# Single replacements in a minibinder against a Paenibacillus protein

The target is the ferric siderophore reductase C-terminal domain-containing protein from Paenibacillus.

Target sequence: MGTVDFQQLEEKFFLTLNKLENIVLTIPALDLLKVENMKHLIDTYGTLIKARERSTAAAFFISWYAGVCGAMQYMLYRGDELLLDLSLSNLSVQLYAGDHYPLFSFKINEARFSQVPIMDRDDGYKKSLDSFYREQVTPVIQILSQLAQINVIPLWGQIVNALYAQMEEELIEASDEKSRTRIIYYFKLLTHDVDASAFALRKNPFDIKPNFIQHPNIPDQKMLMKTACCLAYCLDSEFGYCYACPRLKEKDRALMRANER

Starting minibinder sequence: AFHYRRSLILKALVEEFPSLTPQVILSDLRVIRFLFRVSGSERSFKFKALLDETIAAVENGDYTDEELHQRLKDLDDINARV

Predicted structure:
Amino acid sequence: MGTVDFQQLEEKFFLTLNKLENIVLTIPALDLLKVENMKHLIDTYGTLIKARERSTAAAFFISWYAGVCGAMQYMLYRGDELLLDLSLSNLSVQLYAGDHYPLFSFKINEARFSQVPIMDRDDGYKKSLDSFYREQVTPVIQILSQLAQINVIPLWGQIVNALYAQMEEELIEASDEKSRTRIIYYFKLLTHDVDASAFALRKNPFDIKPNFIQHPNIPDQKMLMKTACCLAYCLDSEFGYCYACPRLKEKDRALMRANER
Amino acid sequence: AFHYRRSLILKALVEEFPSLTPQVILSDLRVIRFLFRVSGSERSFKFKALLDETIAAVENGDYTDEELHQRLKDLDDINARV
Repeated sequence: MGTVDFQQLEEKFFLTLNKLENIVLTIPALDLLKVENMKHLIDTYGTLIKARERSTAAAFFISWYAGVCGAMQYMLYRGDELLLDLSLSNLSVQLYAGDHYPLFSFKINEARFSQVPIMDRDDGYKKSLDSFYREQVTPVIQILSQLAQINVIPLWGQIVNALYAQMEEELIEASDEKSRTRIIYYFKLLTHDVDASAFALRKNPFDIKPNFIQHPNIPDQKMLMKTACCLAYCLDSEFGYCYACPRLKEKDRALMRANER
Repeated sequence: AFHYRRSLILKALVEEFPSLTPQVILSDLRVIRFLFRVSGSERSFKFKALLDETIAAVENGDYTDEELHQRLKDLDDINARV
């Protein structure tokens, strides 16, 4: 329970200590808080993914940045004593065109850590989450909302969807009940104990009212509907809506289930 | 959104094989792994297991072209159902 495993950060969250080769664009993450720099990143990325709307490119970028948020949760789920500095000042965004799909990697500029207060670990984690979202994530969301002329709620929804899915995966992969209890507890810390003001919202966006739908493959099992659409239907493609999408009509969802027999 | 991105990459891998280098295939498979979250479904576990096995096979050079191509097709097929 000491420090984070950088191999796991790279494999699970695309956070790396390495400068990638064949980068299309790299920029210090802190510089994205200037609208001209965010515009350059989002428009470059949007061209590569053939997005018809800037809002789709913004939502897709946030879904990659959700990996950074996931790494924060991962450290808490592990009970790490040292929290890696994931602030915008310690990250560089690396846009890589790839051979088949453009992707983001977030370079960690320095492997530096903060000690979680020994006297009250949970209070230390709560304060770290509050400052991380208040000072790092929320400003990124706000400038994307302004740039892409989209409400912050669907942008927050991309992070919410990613972290709920990550929490479920961590529970499935956990080796014992103590680990599962810790995962549930520290996810609740984010959803319940971090004040809504950290997100610049009236309500904590992670504190969702669950909307369960029938599982596509397992009879008599439910799964959580996503809180926001990823806007993939706005790509220059024929992809459409995913099964868990809130924009999908229940009759169409039922048709998808019938085809899975 | 992740399902769509995985589908796009997997389709390209299947269609462009065998002209792809192992380095390209490995890079794409690692992106697919990033874009995938295990769920409670049997198909989700099958996809994850096959993905991890395929990555390891490419890393170790432990495959024939026919075997790798079939694994890529199986991944594409399973992905359509997860």

All structures and binding outcomes described here are computed predictions, not experimental measurements.

## 1. Isoleucine in place of Ala1

With isoleucine in place of Ala1, the binder is less likely to bind, by the model. The N-terminal alanine rests against target Phe60 and Cys230. A larger, branched side chain may fit poorly there, but the candidate cannot be placed reliably enough to tell. The starting design remains the incumbent.

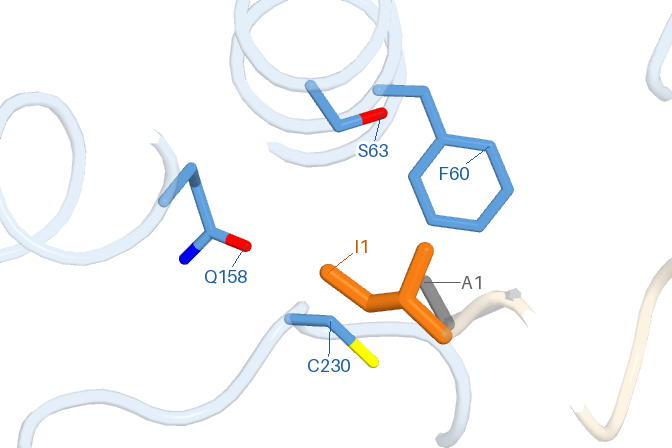
Isoleucine (orange) in place of Ala1 (gray), overlaid on the incumbent's pose, with target Phe60, Ser63, Gln158 and Cys230 in blue. Dashes in these pictures mark polar contacts in a single prediction; a bond that most other predictions lack is treated as absent in the text.

## 2. Arginine in place of Val24

Arginine in place of Val24, in binder helix 2, is predicted to be severely damaging. Valine lies against target Asp99. Although arginine could in principle pair with that carboxylate, no dependable bound arrangement emerges, which suggests that compactness matters more here than complementary charge. Valine stays.

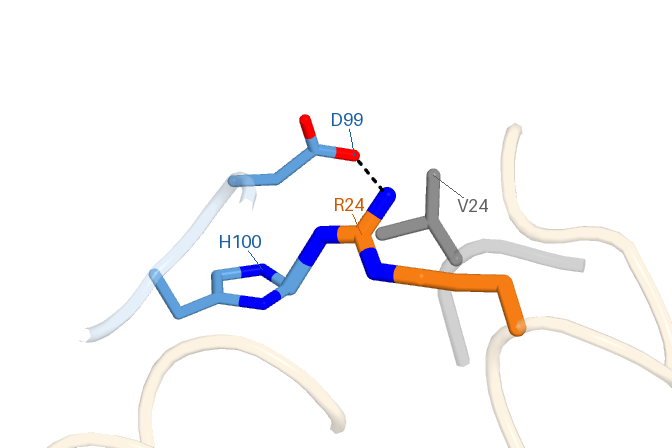
Arginine in place of Val24, with target Asp99 and His100.

## 3. Methionine in place of Glu16

The candidate with methionine in place of Glu16, in helix 1, is less likely to bind, by the model, and is set aside. Glutamate touches target His100 and hydrogen-bonds to it. Methionine's thioether is a poor substitute for a carboxylate in such a bond, a plausible cause, though the candidate's own contacts are uncertain.

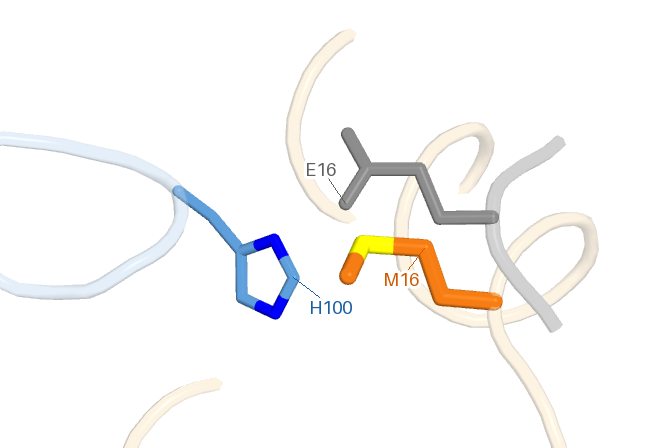
Methionine in place of Glu16, with target His100.

## 4. Isoleucine in place of Arg5

Isoleucine in place of Arg5, also in helix 1, is predicted to be strongly advantageous. Arginine lies against target Phe60 and Tyr101 and hydrogen-bonds to Ser63 and Tyr101. Isoleucine gives up those bonds, keeps both aromatic neighbours and adds target Trp64. This cluster of rings probably suits a compact hydrocarbon better than a charged group that is costly to take out of water.

The binder also shifts: its Phe2 meets target Phe14 and Trp64, and its His3 meets target Cys242, while binder Val31, Phe34 and Arg37 lose some packing. This candidate becomes the incumbent.

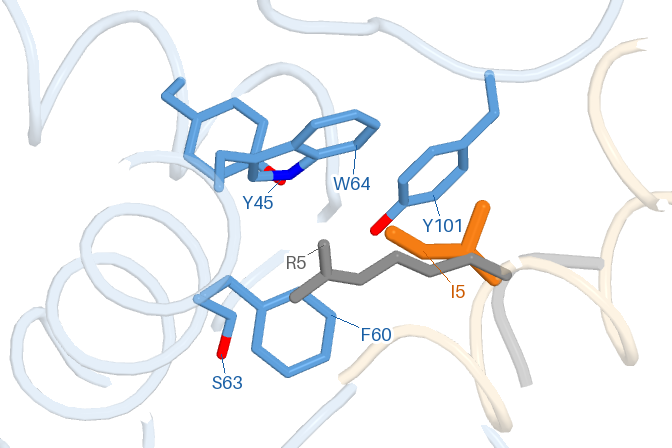
Isoleucine in place of Arg5, with target Phe60, Ser63, Trp64 and Tyr101.

## 5. Valine in place of Glu16

Valine in place of Glu16 is predicted to be damaging, so glutamate is retained. The hydrogen bond to target His100 disappears, and valine finds no lasting partner. Elsewhere, binder Ile9 trades target Tyr101 for His100 and binder Ser27 loses its bond to target Asp99, although binder Lys48 gains a salt bridge with target Glu169. Together with the methionine result, this suggests that position 16 needs a polar partner for the histidine.

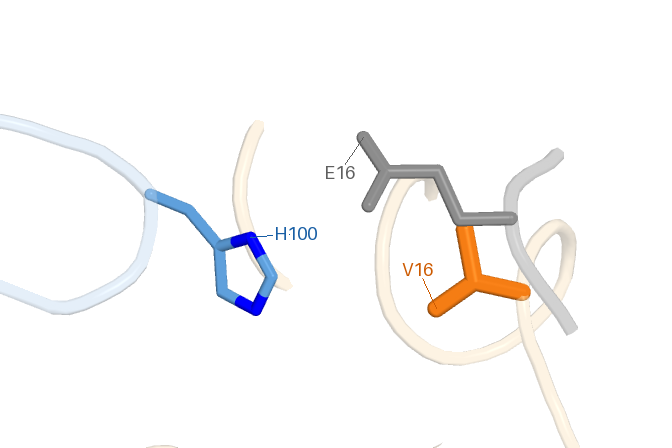
Valine in place of Glu16, with target His100.

## 6. Arginine in place of Lys46

Arginine in place of Lys46, in helix 3, leaves the predicted likelihood of binding essentially unchanged. Neither side chain engages the target consistently, and the positive charge is conserved. A salt bridge between binder Arg43 and target Glu168 is lost without evident cost. The incumbent stands.

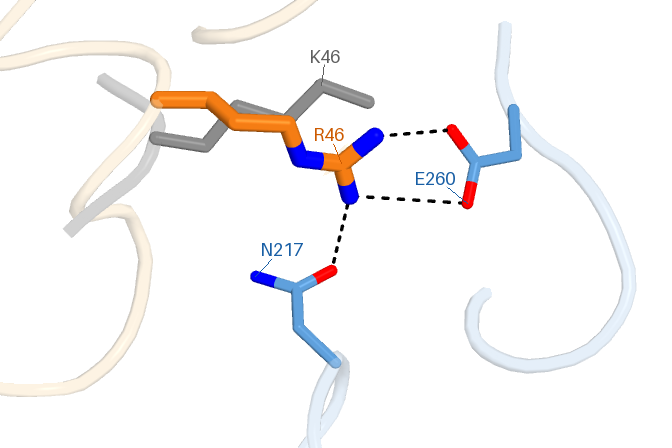
Arginine in place of Lys46, with target Asn217 and Glu260.

## 7. Tyrosine in place of Phe34

In helix 2, tyrosine in place of Phe34 is predicted to be tolerated, with no clear gain, and is not adopted. Phenylalanine covers target Glu11, Lys12 and Phe14, whereas tyrosine covers Lys12, Phe13, Phe14 and Trp64. Salt bridges appear elsewhere as other contacts lapse. Either ring seems adequate for this patch, and the added hydroxyl brings no apparent benefit.

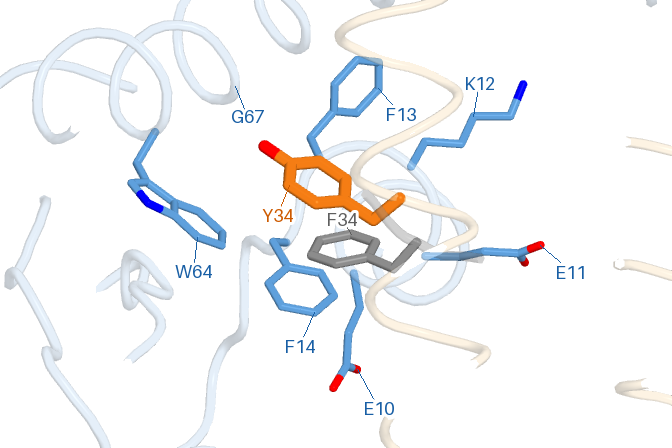
Tyrosine in place of Phe34, with target Glu11, Lys12, Phe13, Phe14 and Trp64.

## 8. Asparagine in place of Tyr4

By the model, asparagine in place of Tyr4 makes the binder far less likely to bind. From helix 1, tyrosine spans target Phe60, Tyr101, Ala232, Leu235 and Phe239, of which asparagine reaches only Phe239. The binder moves, and its Phe2 and Ile5 lose target Phe14 and Trp64, respectively. A short polar amide apparently cannot cover this broad hydrophobic surface, and tyrosine is kept.

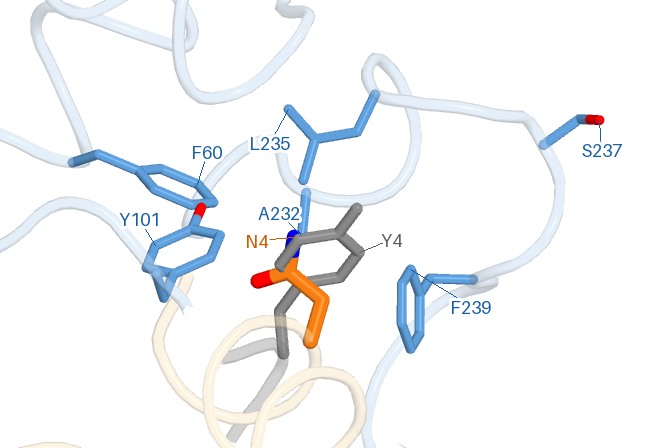
Asparagine in place of Tyr4, with target Phe60, Tyr101, Ala232, Leu235 and Phe239.

## 9. Tryptophan in place of Phe34

With tryptophan in place of Phe34, the candidate is about as likely to bind as the incumbent, by the model. The indole keeps target Phe14 and exchanges Glu11 and Lys12 for Trp64. As with tyrosine, a different ring redistributes the packing to little effect, suggesting a site permissive toward aromatic residues. Phenylalanine remains.

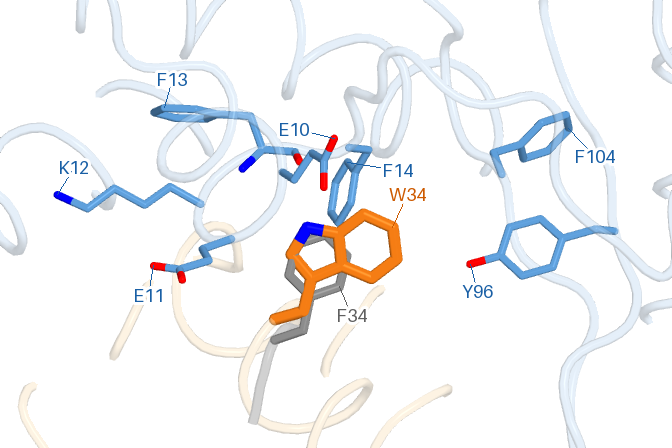
Tryptophan in place of Phe34, with target Glu11, Lys12, Phe13 and Phe14.

## 10. Proline in place of Leu13

Proline in place of Leu13 is predicted to be highly damaging and is not carried forward. Leucine only grazes target His100, yet the candidate yields no reliable complex. The likelier cause lies within the binder: proline lacks the backbone amide hydrogen that a helix uses, and may distort helix 1, which presents much of the interface.

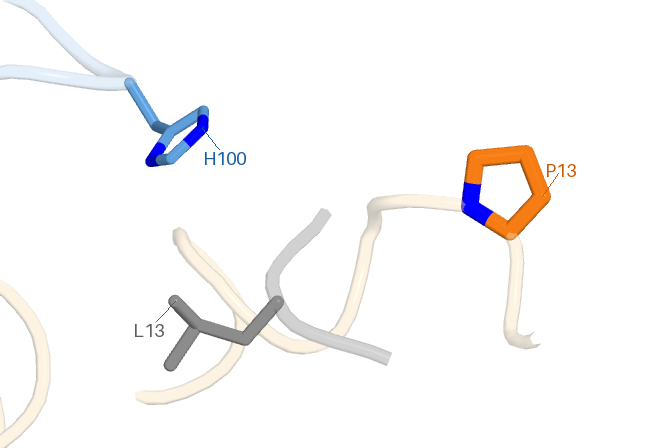
Proline in place of Leu13, overlaid on the incumbent's pose, with target His100.

## 11. Isoleucine in place of Ala1, alongside Ile5

Isoleucine in place of Ala1, now in the binder carrying Ile5, gives a candidate much less likely to bind, by the model. The new side chain retains target Phe60 and Cys230 and adds Ser63. However, binder His3, Tyr4 and Ile5 lose contact with target Cys242, Ala232 and Phe60, respectively. Bulk at the terminus may keep helix 1 from seating closely, which would also fit the first candidate. Alanine stays.

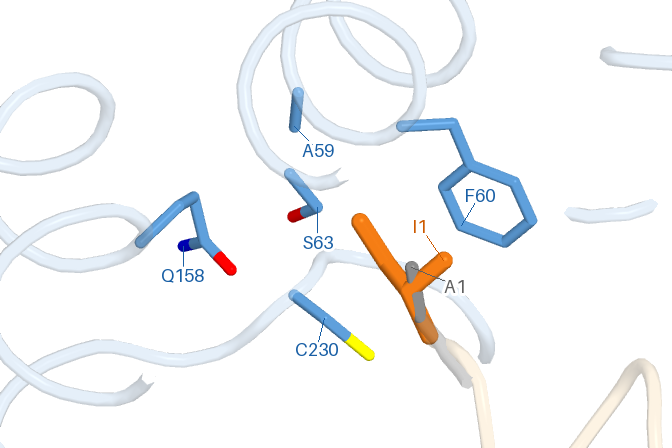
Isoleucine in place of Ala1, with target Ala59, Phe60, Ser63, Gln158 and Cys230.

## 12. Tyrosine in place of Leu8

Tyrosine in place of Leu8, in helix 1, is predicted to be advantageous and joins Ile5 in the incumbent. Both side chains lie against target Tyr101, and binder Glu16 gains packing against target His100. An aromatic ring may offer the target tyrosine a broader surface than leucine does, although the contacts change too little to establish this.

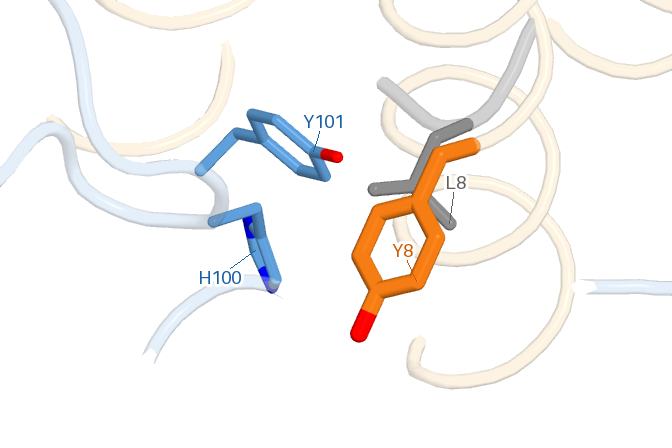
Tyrosine in place of Leu8, with target His100 and Tyr101.

## 13. Aspartate in place of Arg43

The candidate with aspartate in place of Arg43, in helix 3, is more likely to bind, by the model, and becomes the incumbent. Arginine forms a salt bridge with target Glu168 and touches His215, whereas aspartate merely brushes target Asn217.

The binder repositions, so that its Arg37 hydrogen-bonds to the backbone of target Lys12 and settles against Gln166 and Glu169, while some packing on target His100 and Lys12 is lost. The benefit may therefore be indirect, since aspartate's own contact does not explain it.

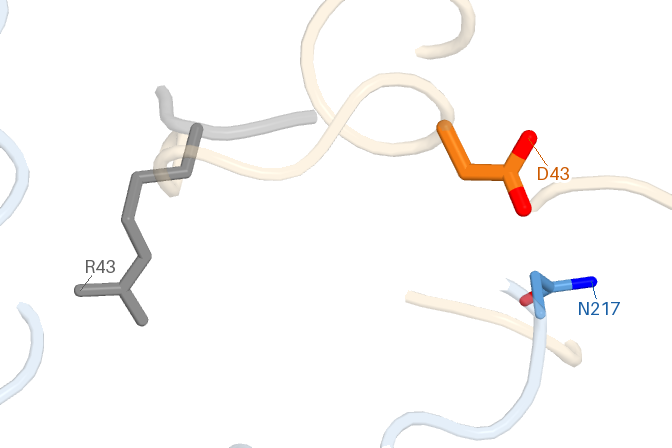
Aspartate in place of Arg43, with the previous binder overlaid on the new pose, beside target Asn217.

## 14. Proline in place of Phe36

In the loop after helix 2, proline in place of Phe36 is predicted to be damaging. Phenylalanine makes only marginal contact with target Glu169, while proline rests on target Phe14. Binder Leu35, however, loses that same ring, and binder Arg37 loses its bond to the target Lys12 backbone. Proline's restricted geometry probably reshapes the loop at its neighbours' expense. The replacement is dropped.

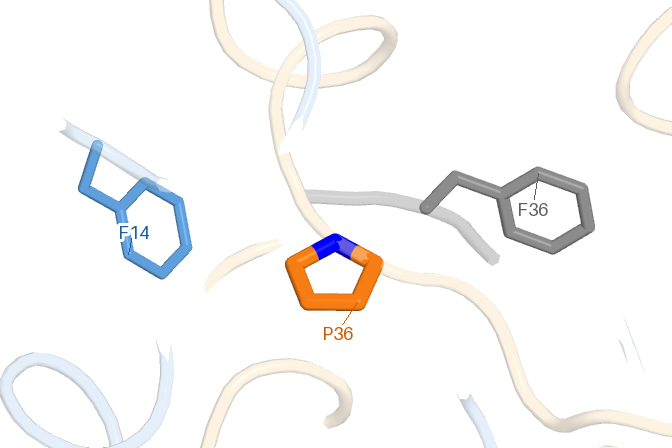
Proline in place of Phe36, with target Phe14.

## Final design and target preferences

The highest-ranked design carries isoleucine in place of Arg5, tyrosine in place of Leu8 and aspartate in place of Arg43. By the model, it is far more likely to bind than the starting design, and its interface is predicted with confidence.

Final sequence: AFHYIRSYILKALVEEFPSLTPQVILSDLRVIRFLFRVSGSEDSFKFKALLDETIAAVENGDYTDEELHQRLKDLDDINARV

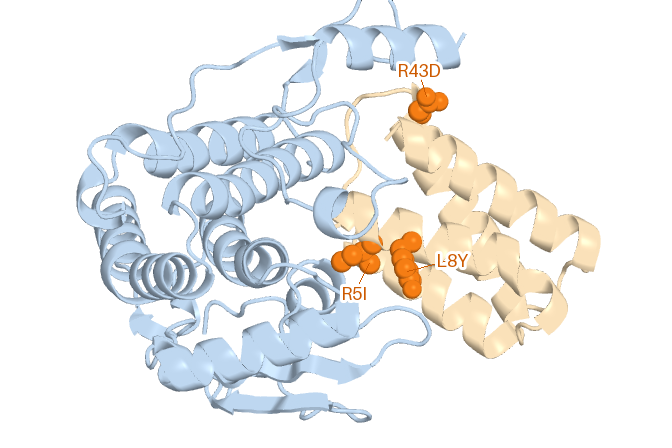
The final complex, with the target in pale blue, the binder in pale orange and the replaced side chains as orange spheres.

The predictions favor a closely seated, hydrophobic start to helix 1 against target Phe60, Trp64, Tyr101 and Phe239. On the binder, this means a small residue at position 1, a large aromatic at 4, a compact hydrophobic side chain at 5 and tyrosine over leucine at 8. Beside target Asp99 and His100, they favor hydrogen-bonding glutamate at binder position 16 and compact valine at 24. Position 34, against target Phe14, accepts phenylalanine, tyrosine or tryptophan. Aspartate is preferred to arginine at 43, perhaps because it lets the loop bearing binder Arg37 engage the target.

The replacements to avoid, according to the predictions, are those that add bulk at position 1, put a small polar group at 4, make 16 nonpolar or place arginine at 24. Proline is likewise disfavored at 13 and 36, even though the original side chains there scarcely reach the target.